# Side-chain changes in an antibody Fv directed at MbtB

The target was the phenyloxazoline synthase MbtB from Actinomycetes, possibly a single domain of it.

Target sequence: MDKSPNPTEQDLRETLAPLLGIDPAEIDPDANLVVLGLSSLEIMRLISRWRKSGVPAQFDALVAAPTLNGWIAHFAAVTGAPAVESGTGR

Starting Fv, with its heavy and light chains each numbered sequentially: VH: QVQLVQSGAEVKKPGASVKVSCKGSGYTFTSNAIHWVRQAPGQRLEWIGEIRPARGLTKYNQKFKGRVTLTVDISASTAYMELSSLRSEDTAVYYCARVEILEALGIWGQGTLVTVSS VL: DVVMTQSPLSLPVTPGEPASISCRSSQSLYAVDGFNLVNWYLQKPGQSPQLLIYGASNRFSGVPDRFSGSGSGTDFTLKISRVEAEDVGVYYCMQAYEEPYTFGQGTKVEIK

Co-folded model of the target and the binder:
């Protein structure tokens, strides 16, 4: 009854790796995904997919913090789930 | 000041190849995709393809696949478009342009006229 | 390929008066959050294209507020509320929904 619809970090890595053309394990969780090669259009398509699964992701927020950790935090914010961060800040 | 500066005009014979350069300045070259677009005389703009400089990832309009190669030299902040097996209908102005958002092209090079004639 | 059809193809205007340019796509360009993946460009005589509007309705940085875009789905409009002499040139809509990205035929705006 309380299963989170939010993608896990591993779910994101598996989704993004083909788009970026790298191994899922090699995506640094604080790396800028746009600098790594993710386009605005690809982000729009991902939003459509996530909304169908119950995650009302917002484009402006995703591009403001375009990292695995930033996106996980955003998913938690829009679904009311607790955020789980990996990696360190500065 | 963000700029894209392209190489000069080229005159080629049918069957030859051309390589147009596009040097970016005033921004981090790897932070934005570069599109290539051409315009034949009196015709609409036509998308050729896209390159994402950080990893050299490319997408091509299928119309040009097999004849066009997009590359980058990150250390020189320069993108390249090479078009092979030139035909007279390839006569056009070729533009590079930087993607801002939603595949919108906000910064354009000045254009490079490629003329293909016998 | 998505076909983009502009009308009119030629638009003679009097300075100070409004102008309107239509663009129709062969399929819906609606993506998400009201974003429609249509961008508008102006190519002034002898110049490279310049971006005016992105996402159907968002004015690009530095573009005067007399330019506005609207529409959803398959029908899009660029409006110039008060045409100025420097607005002459060819206007293009471009879809960014599906590869290959495609442009309309262009609308030539000129002073009559």
């Amino acid at each position: 009854m309380d299963k989170s619809p939010n993608p896990t970090e591993q779910d994101l890595r598996e989704t993004l790796a083909p788009l970026l053309g790298i191994d899922p394990a090699e995506i640094d969780p604080d790396a800028n995904l746009v600098v790594l090669g993710l386009s605005s259009l690809e982000i729009m398509r991902l939003i459509s997919r996530w909304r169908k699964s119950g995650v009302p992701a917002q484009f402006d927020a995703l591009v403001a913090a375009p990292t695995l950790n930033g996106w996980i935090a955003h998913f938690a914010a829009v679904t009311g789930a607790p955020a789980v961060e990996s990696g360190t800040g500065r | 000041q963000v700029q894209l500066v392209q190489s000069g005009a080229e005159v080629k014979k049918p069957g030859a190849s051309v390589k147009v350069s596009c040097k970016g300045s005033g921004y981090t070259f790897t932070s934005n995709a570069i599109h290539w677009v051409r315009q034949a005389p009196g015709q609409r703009l036509e998308w050729i393809g896209e390159i994402r400089p950080a990893r050299g990832l490319t997408k091509y309009n299928q119309k040009f696949k097999g004849r066009v190669t997009l590359t980058v030299d990150i250390s020189a902040s320069t993108a390249y478009m090479e078009l092979s097996s030139l035909r007279s209908e390839d006569t056009a102005v070729y533009y590079c342009a930087r993607v801002e958002i939603l595949e919108a092209l906000g910064i354009w090079g000045q254009g490079t006229l490629v003329t293909v004639s016998s | 390929d998505v076909v983009m059809t502009q009308s009119p193809l030629s638009l003679p205007v009097t300075p100070g008066e409004p102008a309107s340019i239509s663009c129709r796509s062969s399929q819906s360009l609606y993506a998400v959050d009201g974003f429609n993946l249509v961008n508008w460009y102006l190519q002034k005589p002898g110049q490279s294209p310049q971006l005016l509007i992105y996402g159907a309705s968002n004015r690009f940085s530095g573009v005067p507020d007399r330019f506005s875009g609207s529409g959803s789905g398959t029908d899009f409009t660029l409006k110039i509320s008060r045409v100025e002499a420097e607005d002459v040139g060819v206007y293009y809509c471009m879809q960014a929904y599906e590869e290959p990205y495609t442009f309309g035929q262009g609308t030539k705006v000129e002073i009559k």

All structures and binding effects described here were model predictions, and experiments might show otherwise.

1. The binder with light V32I and light Y97P was predicted to bind about as avidly as the starting design, which remained the running best. In CDR-L1, light I32 still lay against target M44 and I47 but exchanged R51 for S48. In CDR-L3, light P97 kept the hydrogen bond to target R45, a backbone interaction that apparently did not need the tyrosine ring.

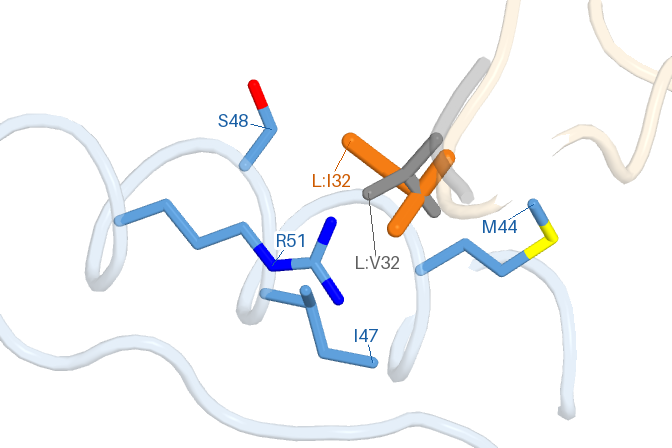
Light V32I beside target M44, I47, S48 and R51, with the old side chain gray, the new one orange and target residues blue. In every panel, a dashed line is a polar contact in that particular model; the text follows the consensus of the predictions, so the two can differ.

2. With heavy A54L and light A31L, the binder appeared in the model to bind more tightly, and both changes were carried forward. Light A31 had lacked a stable contact, whereas leucine reached target M44 and R45, plausibly matching the nonpolar parts of these helical side chains. In CDR-H2, heavy A54 had grazed target V35, and leucine extended this marginal contact to L36 and G37. Hydrogen bonds also formed from heavy R55 to target L36 and from light A96 to target R45. This candidate did not separate the two contributions.

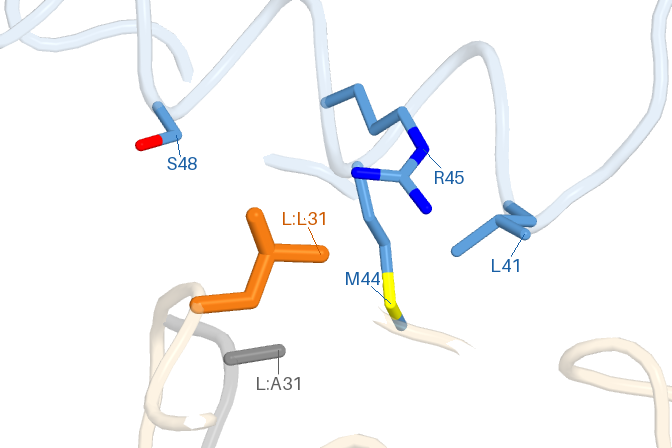
Light A31L beside target L41, M44, R45 and S48.

3. Next to the running best, the heavy L54F variant was predicted to bind worse. The ring settled against target L36, which leucine had only brushed, but neighbouring heavy R55 lost its hydrogen bonds to the target backbone at L20 and L36. Fitting a rigid ring may have disturbed the loop more than new contacts could repay.

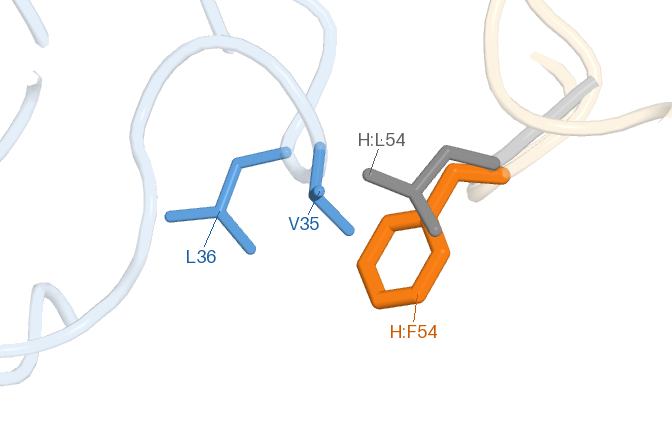
Heavy L54F beside target V35 and L36, with the old binder laid onto the new pose.

4. Carrying light L31G, the binder was computed to bind worse than the running best. Glycine retained only a faint contact with target M44 and none with R45, and the backbone bond from light A96 to target R45 disappeared. This single change suggested that the leucine side chain mattered in its own right.

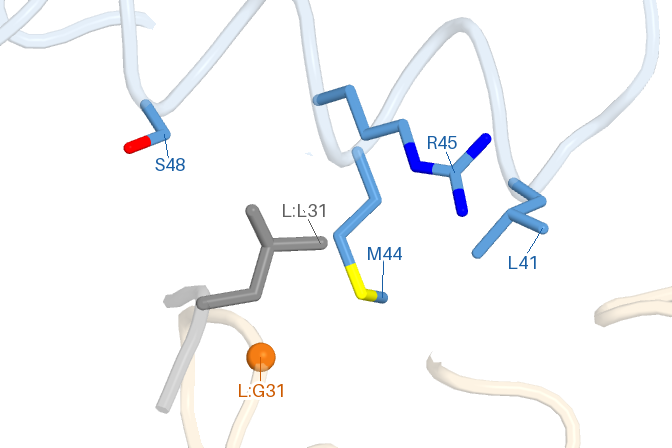
Light L31G beside target L41, M44, R45 and S48.

5. The variant with heavy L54W and light L31H showed much poorer predicted binding. Tryptophan rested on target L36, while histidine left M44 and scarcely reached R45. The pose shifted, and heavy R55 again lost its bonds to the target backbone. The resemblance to heavy L54F hinted that aromatic bulk fitted badly there, although either change could have contributed.

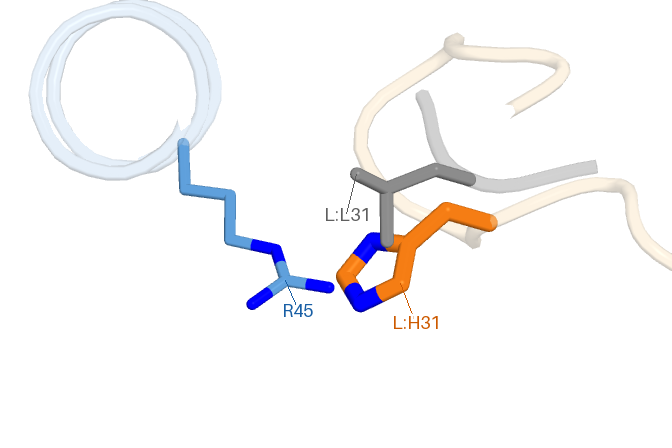
Light L31H beside target R45, with the old binder laid onto the new pose.

6. The binder with light L31H alone was expected to bind less avidly than the running best. Histidine covered target M44 and R45 as leucine had, yet heavy R55 lost its bonds to target L20 and L36. A polar ring was perhaps a poorer match for this patch than an aliphatic chain. The loss was smaller than in the preceding candidate, implying that tryptophan had added a cost.

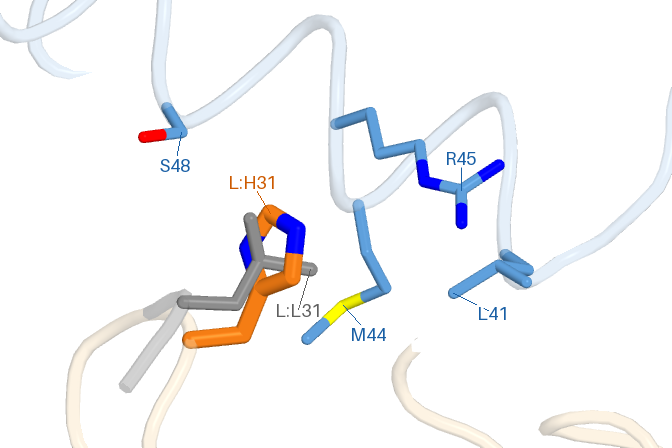
Light L31H beside target L41, M44, R45 and S48.

7. With heavy R52S, the modelled binder appeared to bind less tightly. This CDR-H2 arginine had formed a salt bridge with target E42 and a hydrogen bond to the backbone of L19. Serine made neither and merely skirted target G37, probably because it lacked both the reach and the positive charge.

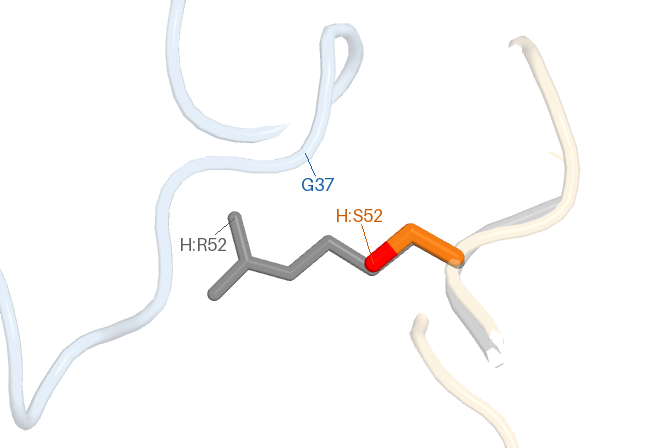
Heavy R52S beside target G37, with the old binder laid onto the new pose.

8. Next to the running best, the light F35M variant was predicted to bind about equally well, and it was not retained. Methionine took over the contact of this CDR-L1 phenylalanine with target M44, suggesting that a hydrophobic side chain sufficed without being aromatic.

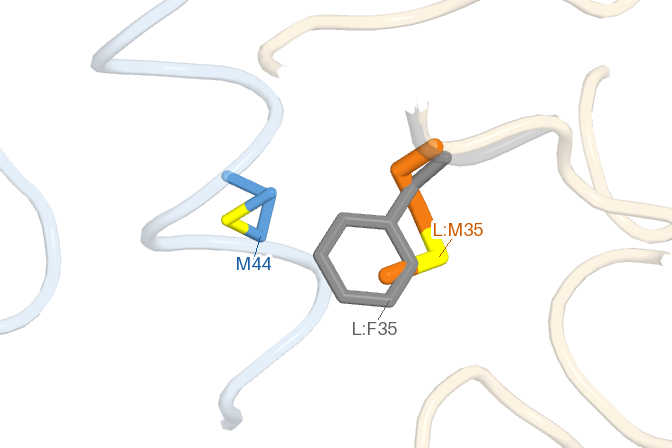
Light F35M beside target M44.

9. Carrying heavy R52H and heavy L57H, the binder was computed to bind worse than the running best. Heavy H52, shorter than arginine and mostly uncharged, lay against target G37 without the bridge to E42 or the bond to L19. Further along CDR-H2, heavy H57 gave up leucine's packing with target L20 and G21 for a glancing contact with L19. Either loss could have explained the result.

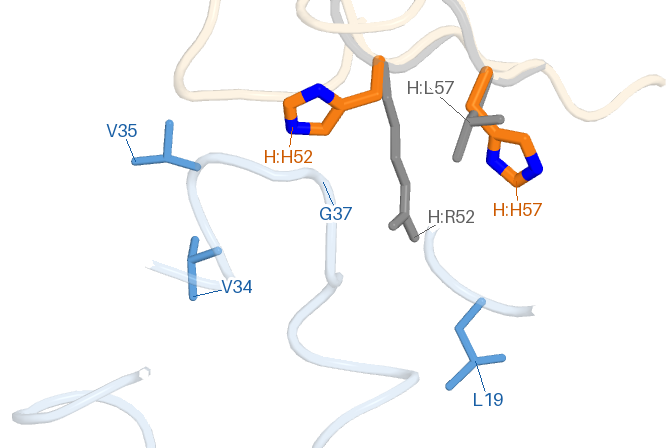
Heavy R52H and L57H beside target L19, V34, V35 and G37, with the old binder laid onto the new pose.

10. The variant with light V32P and light F35L showed far poorer predicted binding. Light L35 preserved the contact with target M44, but proline met S48 in place of M44 and R51. Light L31 also lost its packing with target R45, and heavy R55 its bonds to the target backbone. Proline may have distorted CDR-L1, though it was not tested alone.

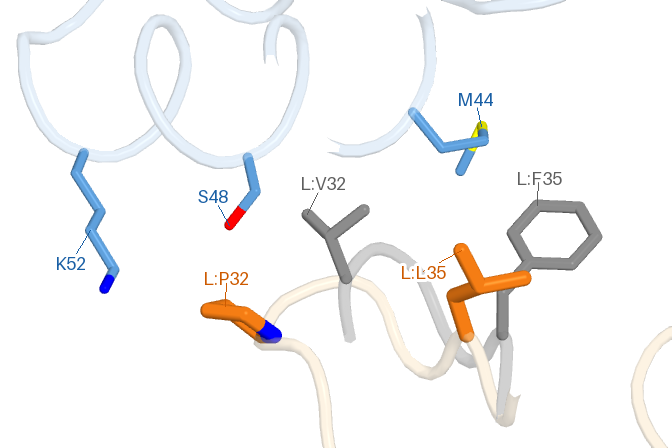
Light V32P and F35L beside target M44, S48 and K52, with the old binder laid onto the new pose.

11. The binder with light L31T and light D33W was expected to bind much less avidly than the running best. The changes removed the leucine that covered target M44 and R45, along with the aspartate that formed a salt bridge to target R51. The complex could not be placed reliably, so the new side chains' contacts remained unknown.

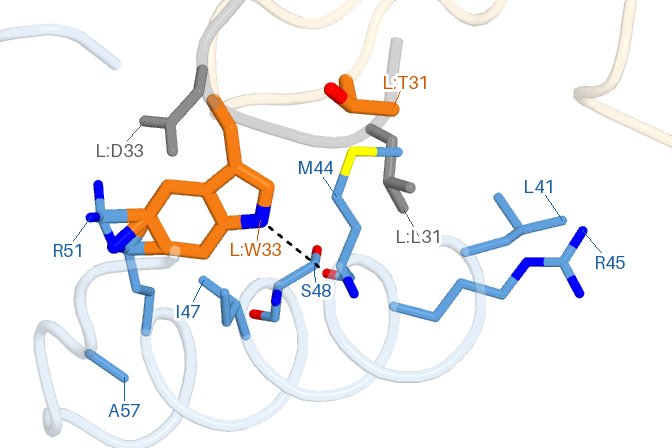
Light L31T and D33W with target L41, M44, R45, I47, S48, R51 and A57.

12. With heavy R55T and light V32Y, the binder appeared in the prediction to bind less tightly. Threonine lost arginine's bonds to the target backbone at L20 and L36, as well as its packing against I22. Tyrosine added target I47 and S48 to the M44 and R51 contacts made by valine. Its wider footprint either failed to offset the heavy-chain losses or carried a cost of its own.

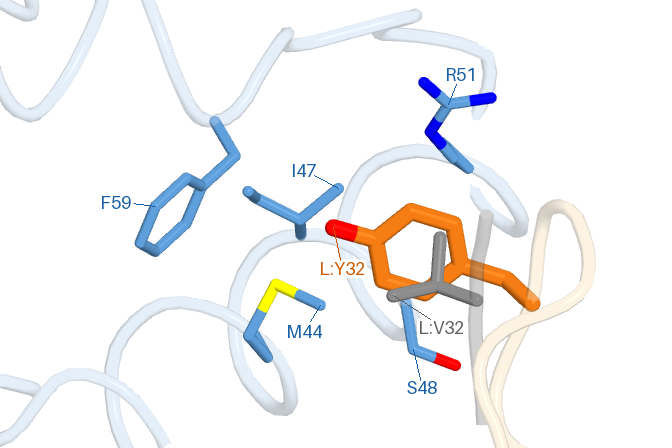
Light V32Y beside target M44, I47, S48, R51 and F59.

13. Next to the running best, the light A96V variant was predicted to bind better, and the change was carried forward. Both residues bonded to target R45 through their backbone, so direct contacts did not explain the gain. The branched side chain may instead have steadied CDR-L3 and its neighbours. Elsewhere, heavy L54 closed onto target L36, light V32 reached target I47, and heavy L102 formed a backbone hydrogen bond to target S40.

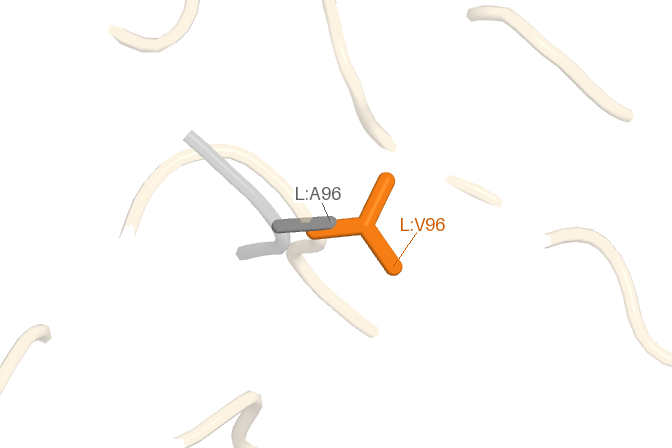
Light A96V, with no target residue close enough to be drawn.

14. Carrying heavy R52K and heavy R55W, the binder was computed to bind much like the running best, which stayed in place. Lysine preserved the salt bridge to target E42 and the bonds to the backbone of L19 and G37, consistent with a need for a long, positive side chain. Tryptophan still lay against target I22 but made no bonds to L20 or L36, so those bonds seemed dispensable in this pairing.

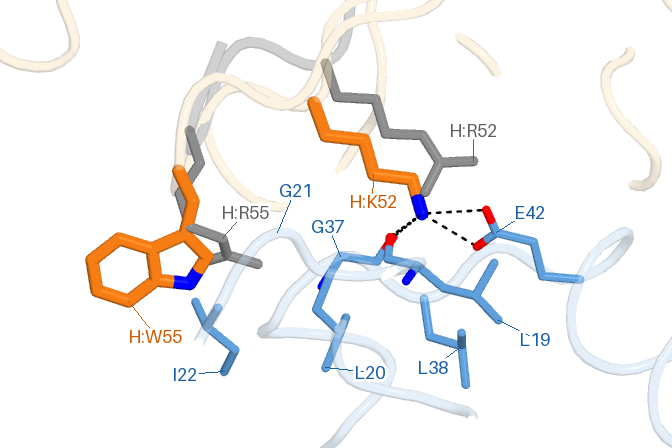
Heavy R52K and R55W beside target L19, L20, G21, I22, G37, L38 and E42.

15. The light Y97I variant showed essentially unchanged predicted binding and was not retained. Like tyrosine and proline, isoleucine bonded to target R45 through its backbone, which probably explained why such different side chains were tolerated.

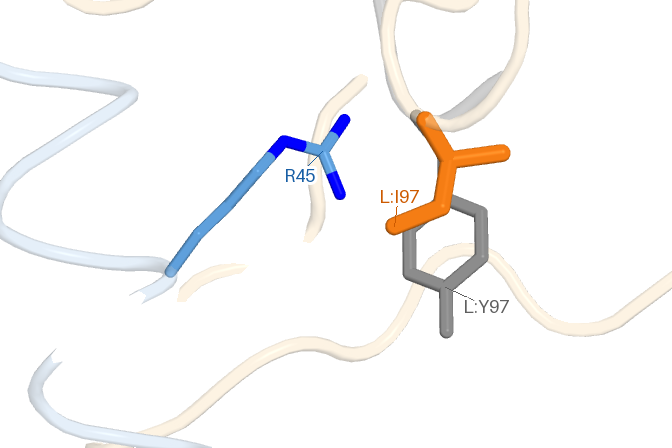
Light Y97I beside target R45.

16. The binder with heavy E103G and light F35L was expected to bind more avidly than the running best, and both changes were kept. In CDR-H3, glutamate had pressed against the hydrophobic target L41, which glycine hardly touched. Light L35 maintained the contact with target M44. Heavy L102 shifted its packing from target L41 to S40, and light L31 gained a backbone hydrogen bond to target S48. Removing a charge from a nonpolar surface, or loosening the loop, may have helped, but neither change was isolated.

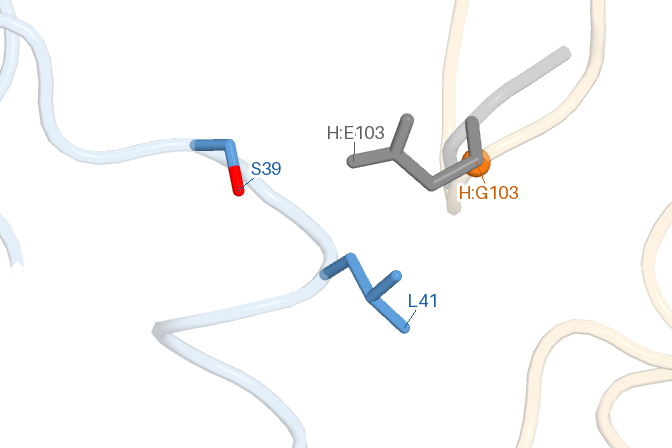
Heavy E103G beside target S39 and L41.

17. With light V32W and light V96A, the modelled binder appeared to bind far less tightly. Tryptophan kept valine's contacts with target I47, S48 and R51, added M44 and F59, and bonded to the M44 backbone. Light A96 retained its bond to target R45. However, light L31 lost its packing with target R45 and its bond to S48, and heavy L102 no longer rested on target S40. The large ring may have displaced its neighbours, while the return to alanine undid an earlier favourable change.

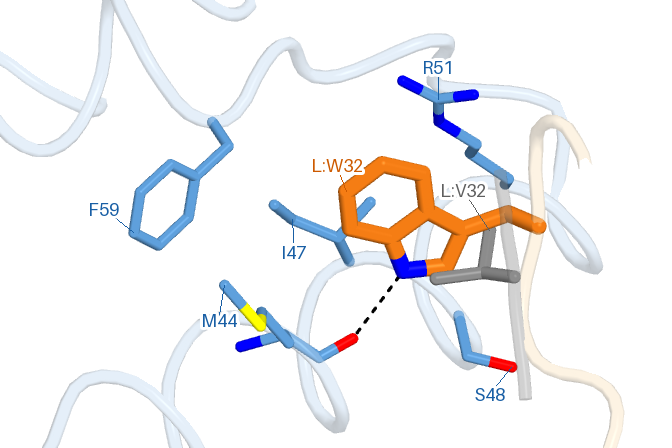
Light V32W beside target M44, I47, S48, R51 and F59.

The best design overall was candidate 16, which was predicted to bind far better than the start and had a confidently modelled interface. It carried heavy A54L and E103G together with light A31L, F35L and A96V.

Final sequence: VH: QVQLVQSGAEVKKPGASVKVSCKGSGYTFTSNAIHWVRQAPGQRLEWIGEIRPLRGLTKYNQKFKGRVTLTVDISASTAYMELSSLRSEDTAVYYCARVEILGALGIWGQGTLVTVSS VL: DVVMTQSPLSLPVTPGEPASISCRSSQSLYLVDGLNLVNWYLQKPGQSPQLLIYGASNRFSGVPDRFSGSGSGTDFTLKISRVEAEDVGVYYCMQVYEEPYTFGQGTKVEIK

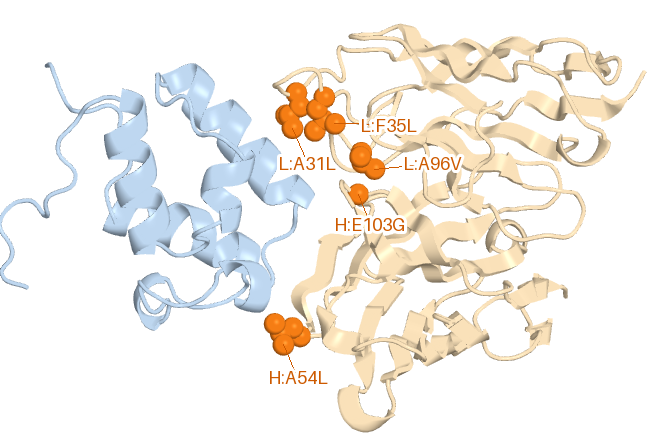
The whole final complex, with the target pale blue, the binder pale orange and side chains that differ from the start as orange spheres.

Along the target helix from S40 to R51, the predictions favoured moderately sized aliphatic side chains. Light L31, V32, L35 and L37 and heavy L102 covered this surface, flanked by salt bridges from light D33 to target R51 and from heavy R52 to target E42. Lysine also served at heavy 52 in the pairing tested. Heavy L54, R55 and L57 engaged target L36 and the stretch from L20 to I22. Light 96 and 97 held target R45 through their backbones, with valine preferred to alanine at the former and wide latitude at the latter. Light 35 accepted several hydrophobic residues, and glycine at heavy 103 was favoured alongside light L35.

The predictions disfavoured short or neutral residues at heavy 52, aromatic rings at heavy 54, and glycine or histidine at light 31. On the weaker evidence of paired changes, they also argued against proline or large aromatics at light 32, threonine at heavy 55, histidine at heavy 57 and loss of the acid at light 33. Extra contacts from a bulkier side chain did not by themselves signal tighter predicted binding.